The surface this antibody Fv covered was a glycine-rich loop and its neighbouring helices and strands, on a response regulator receiver domain-containing protein from Pedobacter. All structures and outcomes here came from computation, and none from experiment.

Target: MEKVEILVVGCNPEILAVILRLINANEQWNATGAASYAETIDFLQSGTYSLLLLGAGLAEDEETGLRDFASANFPDLKIVDHFGGGSGLLFAEIYQALT

Starting design: VH: QVQLVQSGAELKKPGSSVKVSCKASGYDFTRAVMNWVKQAPGQGLEWIGRIFLGSGYTHYNQDFKDKATLTVDKSTNTAYMELSSLRSEDTAVYYCARRRRGGREDWGQGTLVTVSS VL: DIQMTQSPSTLSASVGDRVTITCKASENIDYDLSWYQQKPGKAPKLLIYGASSLHTGVPSRFSGSGSGTDFTLTISSLQPDDFATYYCGQSWSSNQTFGQGTKVEVK

Here is the predicted structure of the unmutated complex.
Amino acid sequence: MEKVEILVVGCNPEILAVILRLINANEQWNATGAASYAETIDFLQSGTYSLLLLGAGLAEDEETGLRDFASANFPDLKIVDHFGGGSGLLFAEIYQALT
Amino acid sequence: QVQLVQSGAELKKPGSSVKVSCKASGYDFTRAVMNWVKQAPGQGLEWIGRIFLGSGYTHYNQDFKDKATLTVDKSTNTAYMELSSLRSEDTAVYYCARRRRGGREDWGQGTLVTVSS
Amino acid sequence: DIQMTQSPSTLSASVGDRVTITCKASENIDYDLSWYQQKPGKAPKLLIYGASSLHTGVPSRFSGSGSGTDFTLTISSLQPDDFATYYCGQSWSSNQTFGQGTKVEVK
Repeated sequence: MEKVEILVVGCNPEILAVILRLINANEQWNATGAASYAETIDFLQSGTYSLLLLGAGLAEDEETGLRDFASANFPDLKIVDHFGGGSGLLFAEIYQALT
Repeated sequence: QVQLVQSGAELKKPGSSVKVSCKASGYDFTRAVMNWVKQAPGQGLEWIGRIFLGSGYTHYNQDFKDKATLTVDKSTNTAYMELSSLRSEDTAVYYCARRRRGGREDWGQGTLVTVSS
Repeated sequence: DIQMTQSPSTLSASVGDRVTITCKASENIDYDLSWYQQKPGKAPKLLIYGASSLHTGVPSRFSGSGSGTDFTLTISSLQPDDFATYYCGQSWSSNQTFGQGTKVEVK
């Protein structure tokens, strides 16, 4: 069974690790973490993802640039804000984007 | 700049209903989650539920599932909470609290709802 | 539901004091803890999110620490503006919960 590939952007490494662990606990999901704008671009260009989850830490112009790049180059990629919180918000954010 | 402005105080009779509004400005309305919180007189904070302002998807505290209904009007950038079948224990200040990307959060000024026979 | 227990319930302090408030979660919430300040007749104000991240405009005398179940809010040098009630809140589970509050009052 193919897993849903989720790219998670978060510039705080401790919080990013928690998000990755929570997502990867679901057998149908696989999370890859990017800690910067540049790393996110690199992953998008080298892998294939169903969902881009935007966490904290990107500057406003970086976040806008990332959304523009992803929308233009990956029209099937779902782009979702992570509003903080653990399983209570995180899973709802992912489920809504995938349905 | 970033503001949540709630509707004014309400004096209601038991058995009636009330609809509290929360108008948002200073941020892309749909890229947020609106939480609603109750604070009874002299008490702490109690979470009522949340609504995703983009999708309209809701989560409710089990204790409020039959009491509160959360809605959104994207055309006016306004979230609503309706409380039904009001009782004296529903007397409280009700807050909206907007959570944005990364866990940032701002609160409305509160709406006092008084239920009195 | 995840219960949040704050200590102390009330704290008497003087301007310039170092103030420490603790919050204990009934189960692991990793870093998903926020601290709020509330003054009488006013809405709560977010101080700290993600256990230790300072919200925009919050003075650097406020700091948060901890993870898992044990969390601390510290005010390094209490100012007159800091007399208020403080709440912790978790967003780890879908049902958000708050501590009962800690009132910081003038000695």

H: and L: mark the binder's heavy and light chains, each numbered sequentially, and unprefixed residues are the target's. At the start, the heavy chain covered Phe83 and its surroundings, while the light chain lay over Val18 and Gly85 to Gly88. Each trial was compared with the parent, the best design up to then.

## Trial 1: H:Arg100

With threonine in place of H:Arg100, the target was predicted to be held about equally tightly. Either side chain in this CDR-H3 position only grazed Phe83, so the arginine apparently contributed little. We kept the parent.

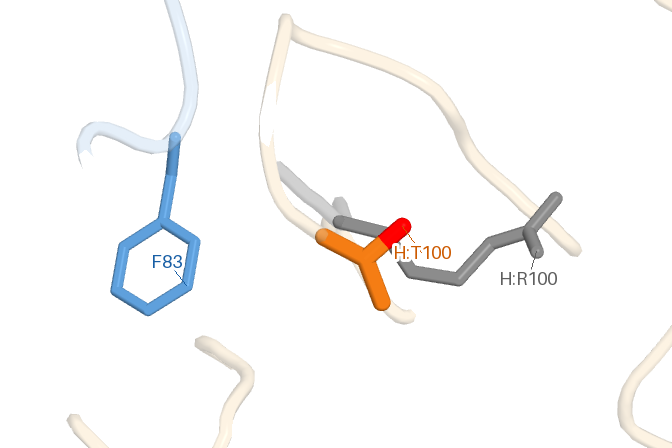
Threonine in place of H:Arg100 near Phe83, with the old side chain gray, the new one orange and target residues blue. In every panel, a dashed line is a polar contact in that particular model; the description keeps to bonds found in a majority of the models.

## Trial 2: L:Ser93

Introducing aspartate in place of L:Ser93 gave us a predicted improvement in binding. This CDR-L3 residue brushed Gly88 before and after, so its own contacts explained little, though H:Arg99 gained a hydrogen bond to the Phe83 backbone. This became the parent.

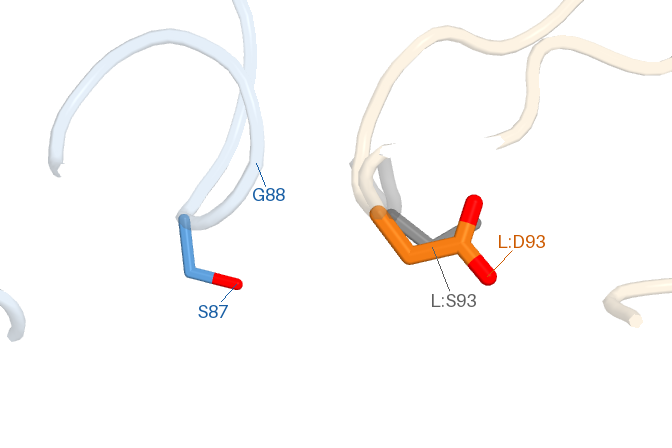
Aspartate in place of L:Ser93, with Ser87 and Gly88.

## Trial 3: H:Arg101

Where asparagine stood in place of H:Arg101, predicted affinity slipped. The arginine had lain against Leu54, Gly55, Glu63 and Asp81, hydrogen bonding to the Gly55 backbone. Asparagine found other backbone partners, but H:Gly102 and H:Gly103 lost their backbone bonds to His82 and Phe83. A long, positive side chain probably suited this acidic patch better.

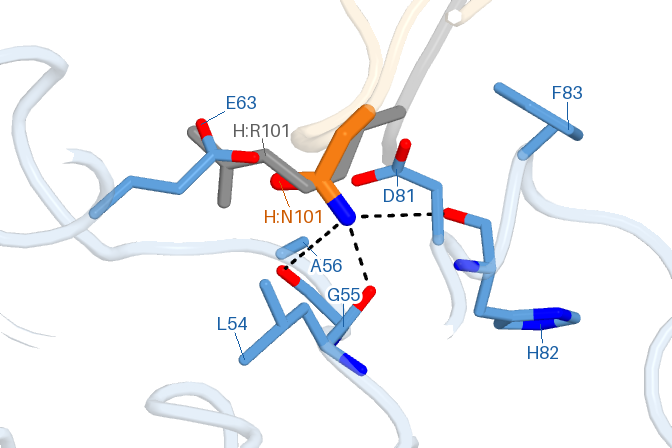
Asparagine in place of H:Arg101, with Leu54, Gly55, Glu63, Asp81 and His82.

## Trial 4: H:Ala32

What happened with glycine in place of H:Ala32 was that predicted binding went down sharply. Both residues hardly reached Phe83, leaving the loss unexplained by contacts. Perhaps the methyl group helped shape CDR-H1.

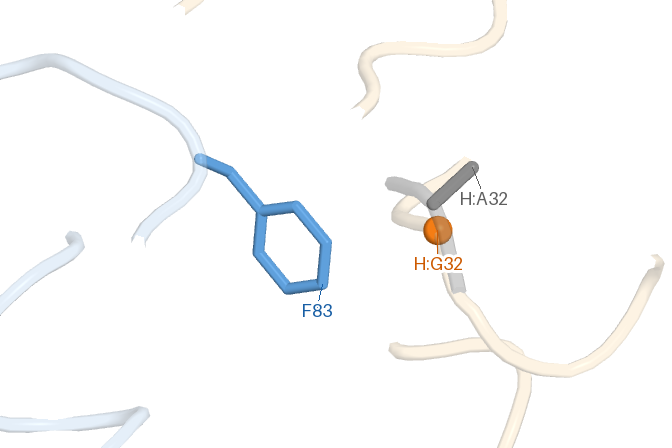
Glycine in place of H:Ala32, with Phe83.

## Trial 5: L:Asp30

The outcome of valine in place of L:Asp30 was a large predicted loss of engagement. Valine still rested on Val18 but could not keep CDR-L1's salt bridge to Arg21. Backbone bonds from CDR-L3 to Gly86 and Ser87 went too, suggesting that the charge pair helped seat the light chain.

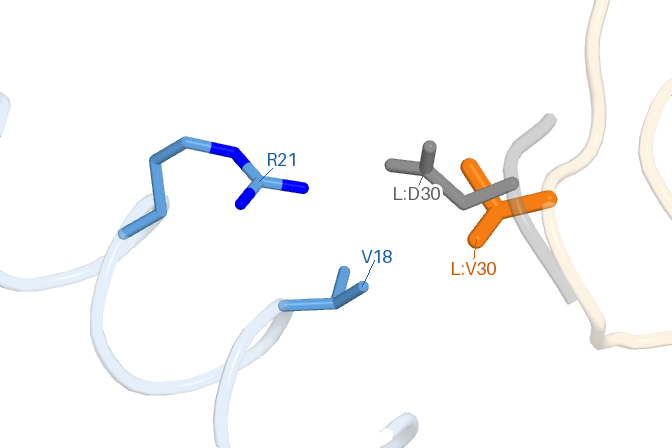
Valine in place of L:Asp30, with Val18 and Arg21.

## Trial 6: H:Tyr27, H:Gly102 and L:Ser91

With phenylalanine in place of H:Tyr27, asparagine in place of H:Gly102 and aspartate in place of L:Ser91, the modelled hold was far weaker. H:Phe27 lost a faint touch on Asp81, H:Asn102 traded the His82 backbone bond for contact with Ala56, and L:Asp91 bonded to the backbone of Gly88 instead of Gly86. We could not assign the loss to any one edit.

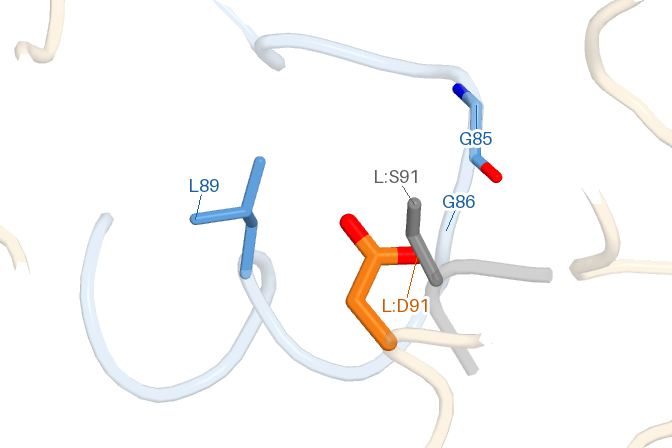
Aspartate in place of L:Ser91, with Gly85, Gly86 and Leu89.

## Trial 7: H:Gly103, L:Asp32 and L:Trp92

Histidine in place of H:Gly103, leucine in place of L:Asp32 and leucine in place of L:Trp92 together brought a predicted decline in binding. H:His103 met Gly84 but lacked the Phe83 backbone bond. L:Leu32 reached Val18, while L:Leu92 gave up the tryptophan's packing on Val18, Leu22 and Gly86. The losses apparently outweighed the new contacts.

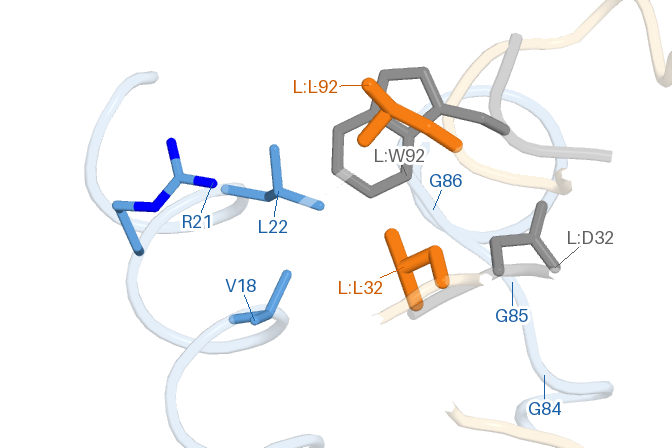
Leucine in place of both L:Trp92 and L:Asp32, with Val18, Leu22, Gly85 and Gly86.

## Trial 8: L:Tyr31

Where leucine was put in place of L:Tyr31, computed affinity fell. Both lay against Glu14 and Val18, although H:Arg99 lost its bond to Phe83. The contacts gave no clear cause, but the flat phenol ring may have fitted this helix better.

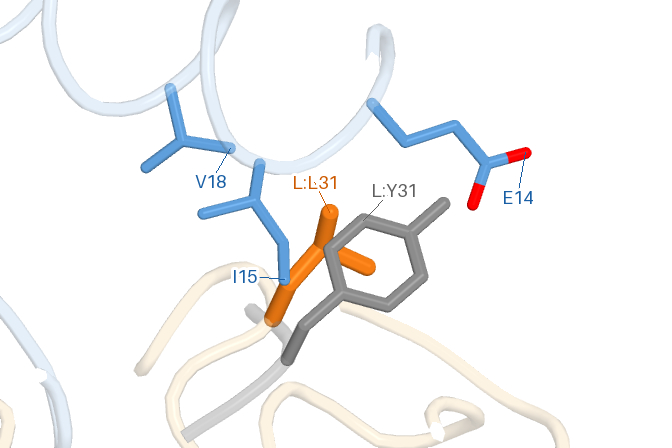
Leucine in place of L:Tyr31, with Glu14, Ile15 and Val18.

## Trial 9: L:Asp32

With serine in place of L:Asp32, predicted binding went up. Serine kept the contact with Gly85 and added a hydrogen bond to the Gly86 backbone that the parent lacked. Glycines leave their backbone exposed, and a small, neutral hydroxyl could plausibly approach it more easily than a charged group. We carried this edit forward.

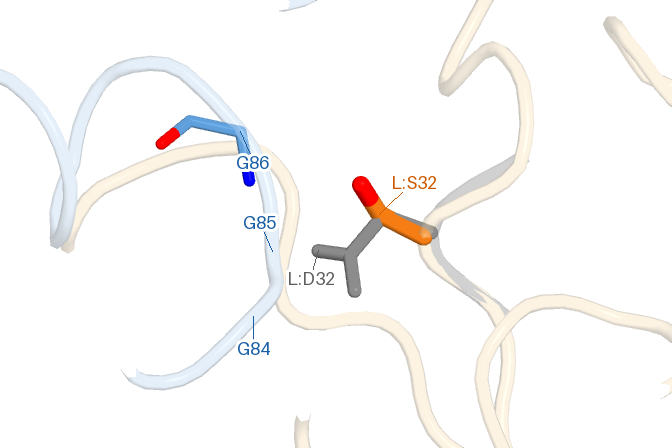
Serine in place of L:Asp32, with Gly84, Gly85 and Gly86.

## Trial 10: H:Phe52, H:Arg101 and L:Tyr31

The outcome of isoleucine in place of both H:Phe52 and H:Arg101, with tryptophan in place of L:Tyr31, was a large computed loss. In CDR-H2, the phenylalanine had spanned Phe83, Leu89, Ala92 and Gln96, but isoleucine reached only Leu89. H:Ile101 lost Leu54, Glu63 and the Gly55 hydrogen bond, and L:Trp31 lost Ile15 and a hydrogen bond to Glu14. Any of these could have mattered.

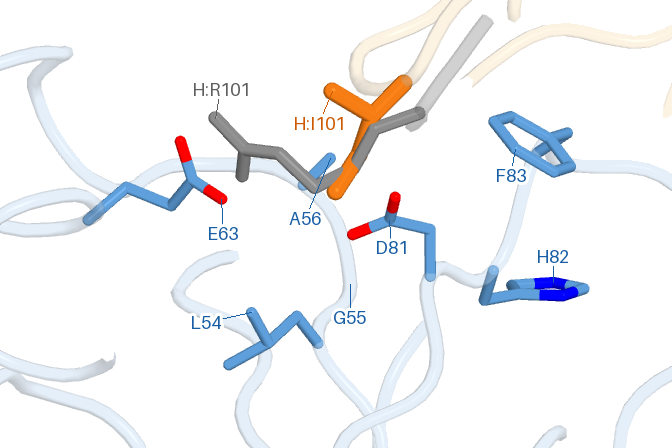
Isoleucine in place of H:Arg101, with Gly55, Glu63, Asp81 and Phe83.

## Trial 11: H:Ala32

With isoleucine in place of H:Ala32, the target was expected to be held far more weakly. The residue still only skimmed Phe83, while H:Phe52 came off Leu89. Since glycine had also fared badly, the loop may have needed something of just alanine's size.

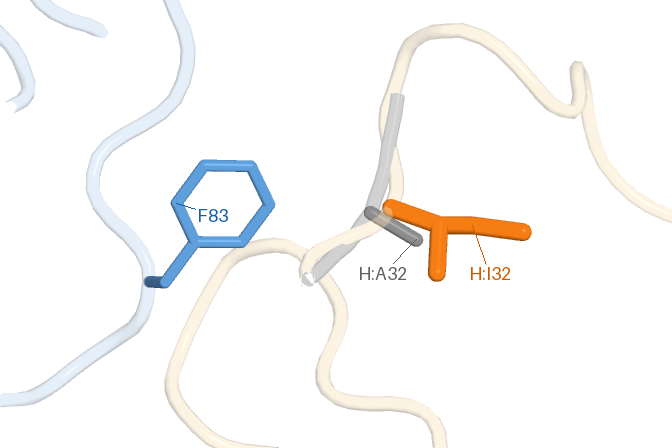
Isoleucine in place of H:Ala32, with Phe83.

## Trial 12: H:Arg99

Introducing threonine in place of H:Arg99 gave a steep decline in predicted binding. Arginine had bonded to the Phe83 backbone and leaned on Leu89, whereas threonine simply rested on Phe83. Light-chain contacts with Ile15 and Gly85 also went. Here the arginine's reach seemed to count.

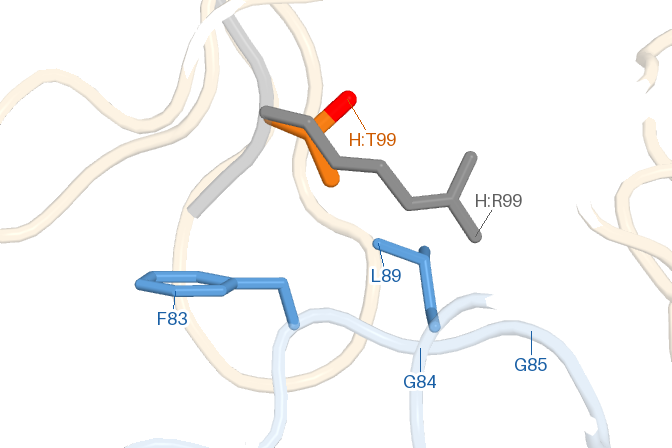
Threonine in place of H:Arg99, with Phe83 and Leu89.

## Trial 13: H:Gly54

Where glutamate was put in place of H:Gly54, predicted affinity was roughly preserved. Neither residue made lasting contact with the target, presumably leaving the new charge without a partner. The parent stayed.

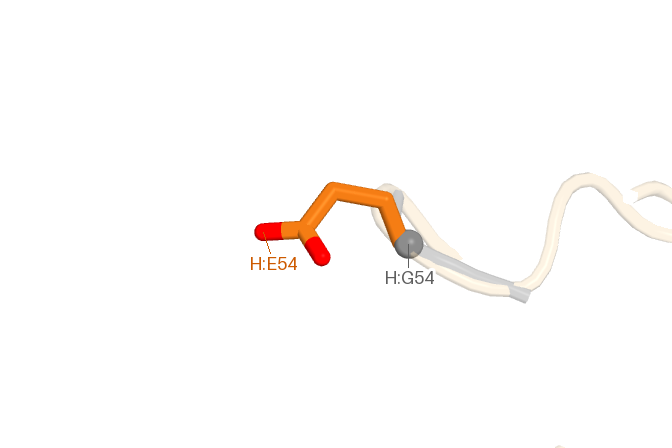
Glutamate in place of H:Gly54, with no target residue near enough to draw.

## Trial 14: H:Asp28, L:Ser91 and L:Ser94

With threonine in place of H:Asp28, aspartate in place of L:Ser91 and glutamate in place of L:Ser94, modelled binding went up. Their own contacts hardly changed: H:Thr28 stayed clear of the target, L:Asp91 kept the Gly86 backbone bond and L:Glu94 grazed Gly88. Nearby, L:Ser32 gained a bond to the Gly85 backbone, while H:Arg99 left Leu89. No edit could take sole credit, though L:Asp91, also present in trial 6, was evidently acceptable in this company. All three entered the parent.

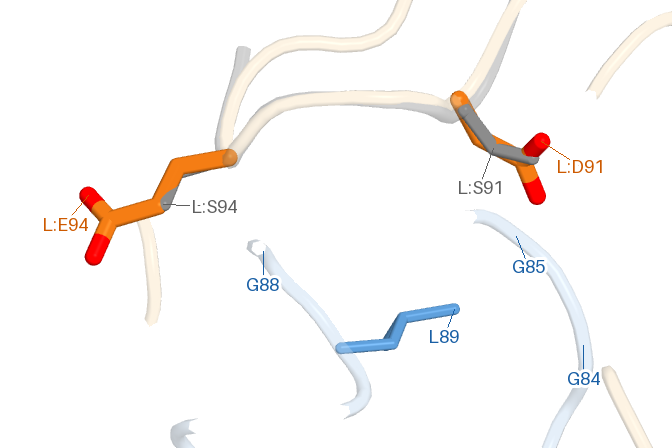
Aspartate in place of L:Ser91 and glutamate in place of L:Ser94, with Gly85, Gly88 and Leu89.

## Trial 15: L:Asp30

The outcome of leucine in place of L:Asp30 was a heavy loss of predicted engagement. Like valine, leucine kept Val18 and forfeited the Arg21 salt bridge. Its neighbours suffered too, L:Tyr31 losing Val18 and L:Ser32 its bond to Gly85.

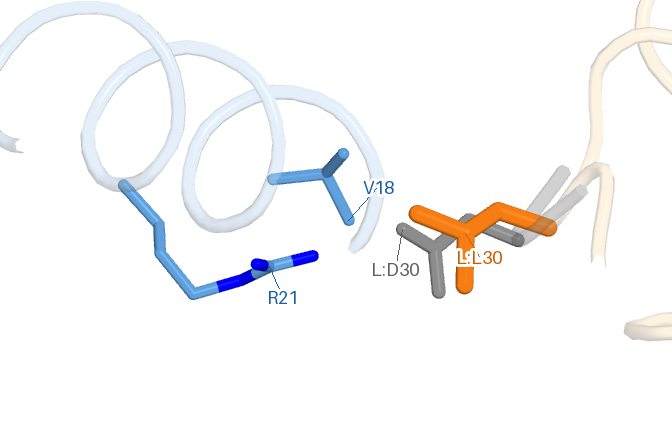
Leucine in place of L:Asp30, with Val18 and Arg21.

## Trial 16: L:Trp92

With threonine in place of L:Trp92, the predicted grip was much weaker. The tryptophan had covered Val18, Leu22 and Gly86 while its backbone bonded to Ser87 and Gly88. Threonine merely brushed Gly88 and Leu89, and L:Ser32 shifted from Gly85 to Ser87. The broad ring probably anchored CDR-L3 on this hydrophobic patch.

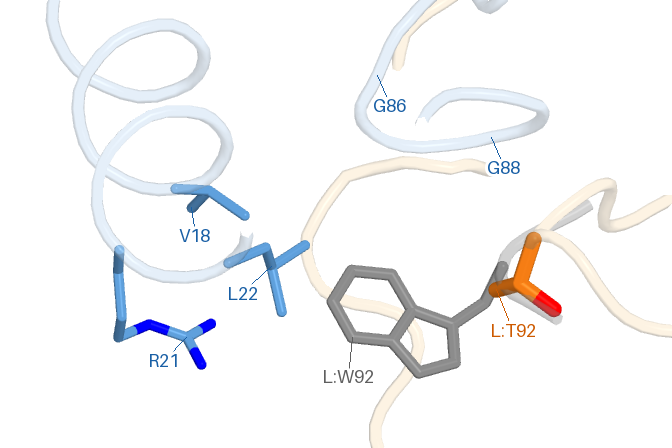
Threonine in place of L:Trp92, with Val18, Leu22, Gly86 and Gly88.

## Trial 17: L:Asp30

Introducing isoleucine in place of L:Asp30 brought a marked decline in computed binding. It scarcely met Val18, and the Arg21 salt bridge vanished. Every hydrophobic replacement here had lost that bridge, pointing to the charge as what mattered.

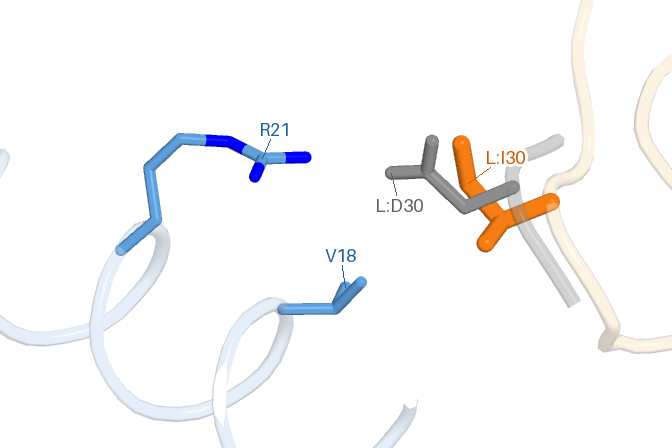
Isoleucine in place of L:Asp30, with Val18 and Arg21.

## Trial 18: H:Phe52, H:Ser55 and H:Arg101

Where we had tyrosine in place of H:Phe52, leucine in place of H:Ser55 and proline in place of H:Arg101, predicted affinity dropped steeply. H:Tyr52 kept Phe83 and met Glu93 but left Leu89, Ala92 and Gln96. H:Leu55 lost the hydrogen bond to Gln96, and H:Pro101 lay against only Asp81 and Phe83. L:Ser32 also let go of the glycine loop. Their separate effects remained unknown.

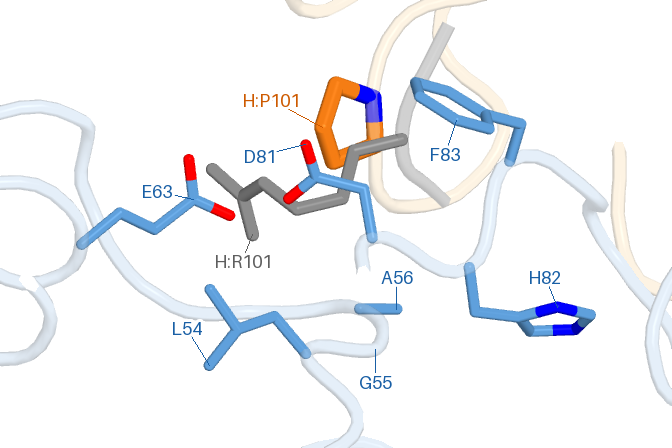
Proline in place of H:Arg101, with Leu54, Gly55, Glu63, Asp81 and Phe83.

## The design and its target

The best design came from trial 14 and was predicted to bind far better than the start, with a confidently modelled interface. It carried H:Thr28, L:Ser32, L:Asp91, L:Asp93 and L:Glu94.

Final design: VH: QVQLVQSGAELKKPGSSVKVSCKASGYTFTRAVMNWVKQAPGQGLEWIGRIFLGSGYTHYNQDFKDKATLTVDKSTNTAYMELSSLRSEDTAVYYCARRRRGGREDWGQGTLVTVSS VL: DIQMTQSPSTLSASVGDRVTITCKASENIDYSLSWYQQKPGKAPKLLIYGASSLHTGVPSRFSGSGSGTDFTLTISSLQPDDFATYYCGQDWDENQTFGQGTKVEVK

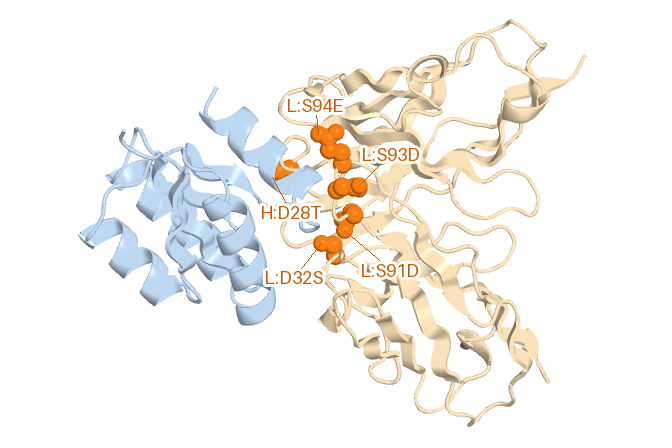
The whole final complex, with the target pale blue, the binder pale orange and side chains that differ from the start as orange spheres.

So what did this target want? On the light chain, the predictions favored a negative charge at L:Asp30 facing Arg21, tyrosine at L:Tyr31 along Glu14 and Val18, and the large ring of L:Trp92 over Val18 and Leu22. They favored a small hydroxyl at L:Ser32 against the glycine loop, and acidic residues in CDR-L3, although only L:Asp93 was tested alone.

On the heavy chain, they favored long, positive side chains at H:Arg99, by the Phe83 backbone, and H:Arg101, by Glu63 and Asp81. H:Phe52, H:Ser55, H:Gly102 and H:Gly103 also made contacts worth keeping, but were changed only in combinations. The things to avoid, by these predictions, were resizing H:Ala32, shortening the anchoring side chains, and trading the Arg21 salt bridge for hydrophobic contact.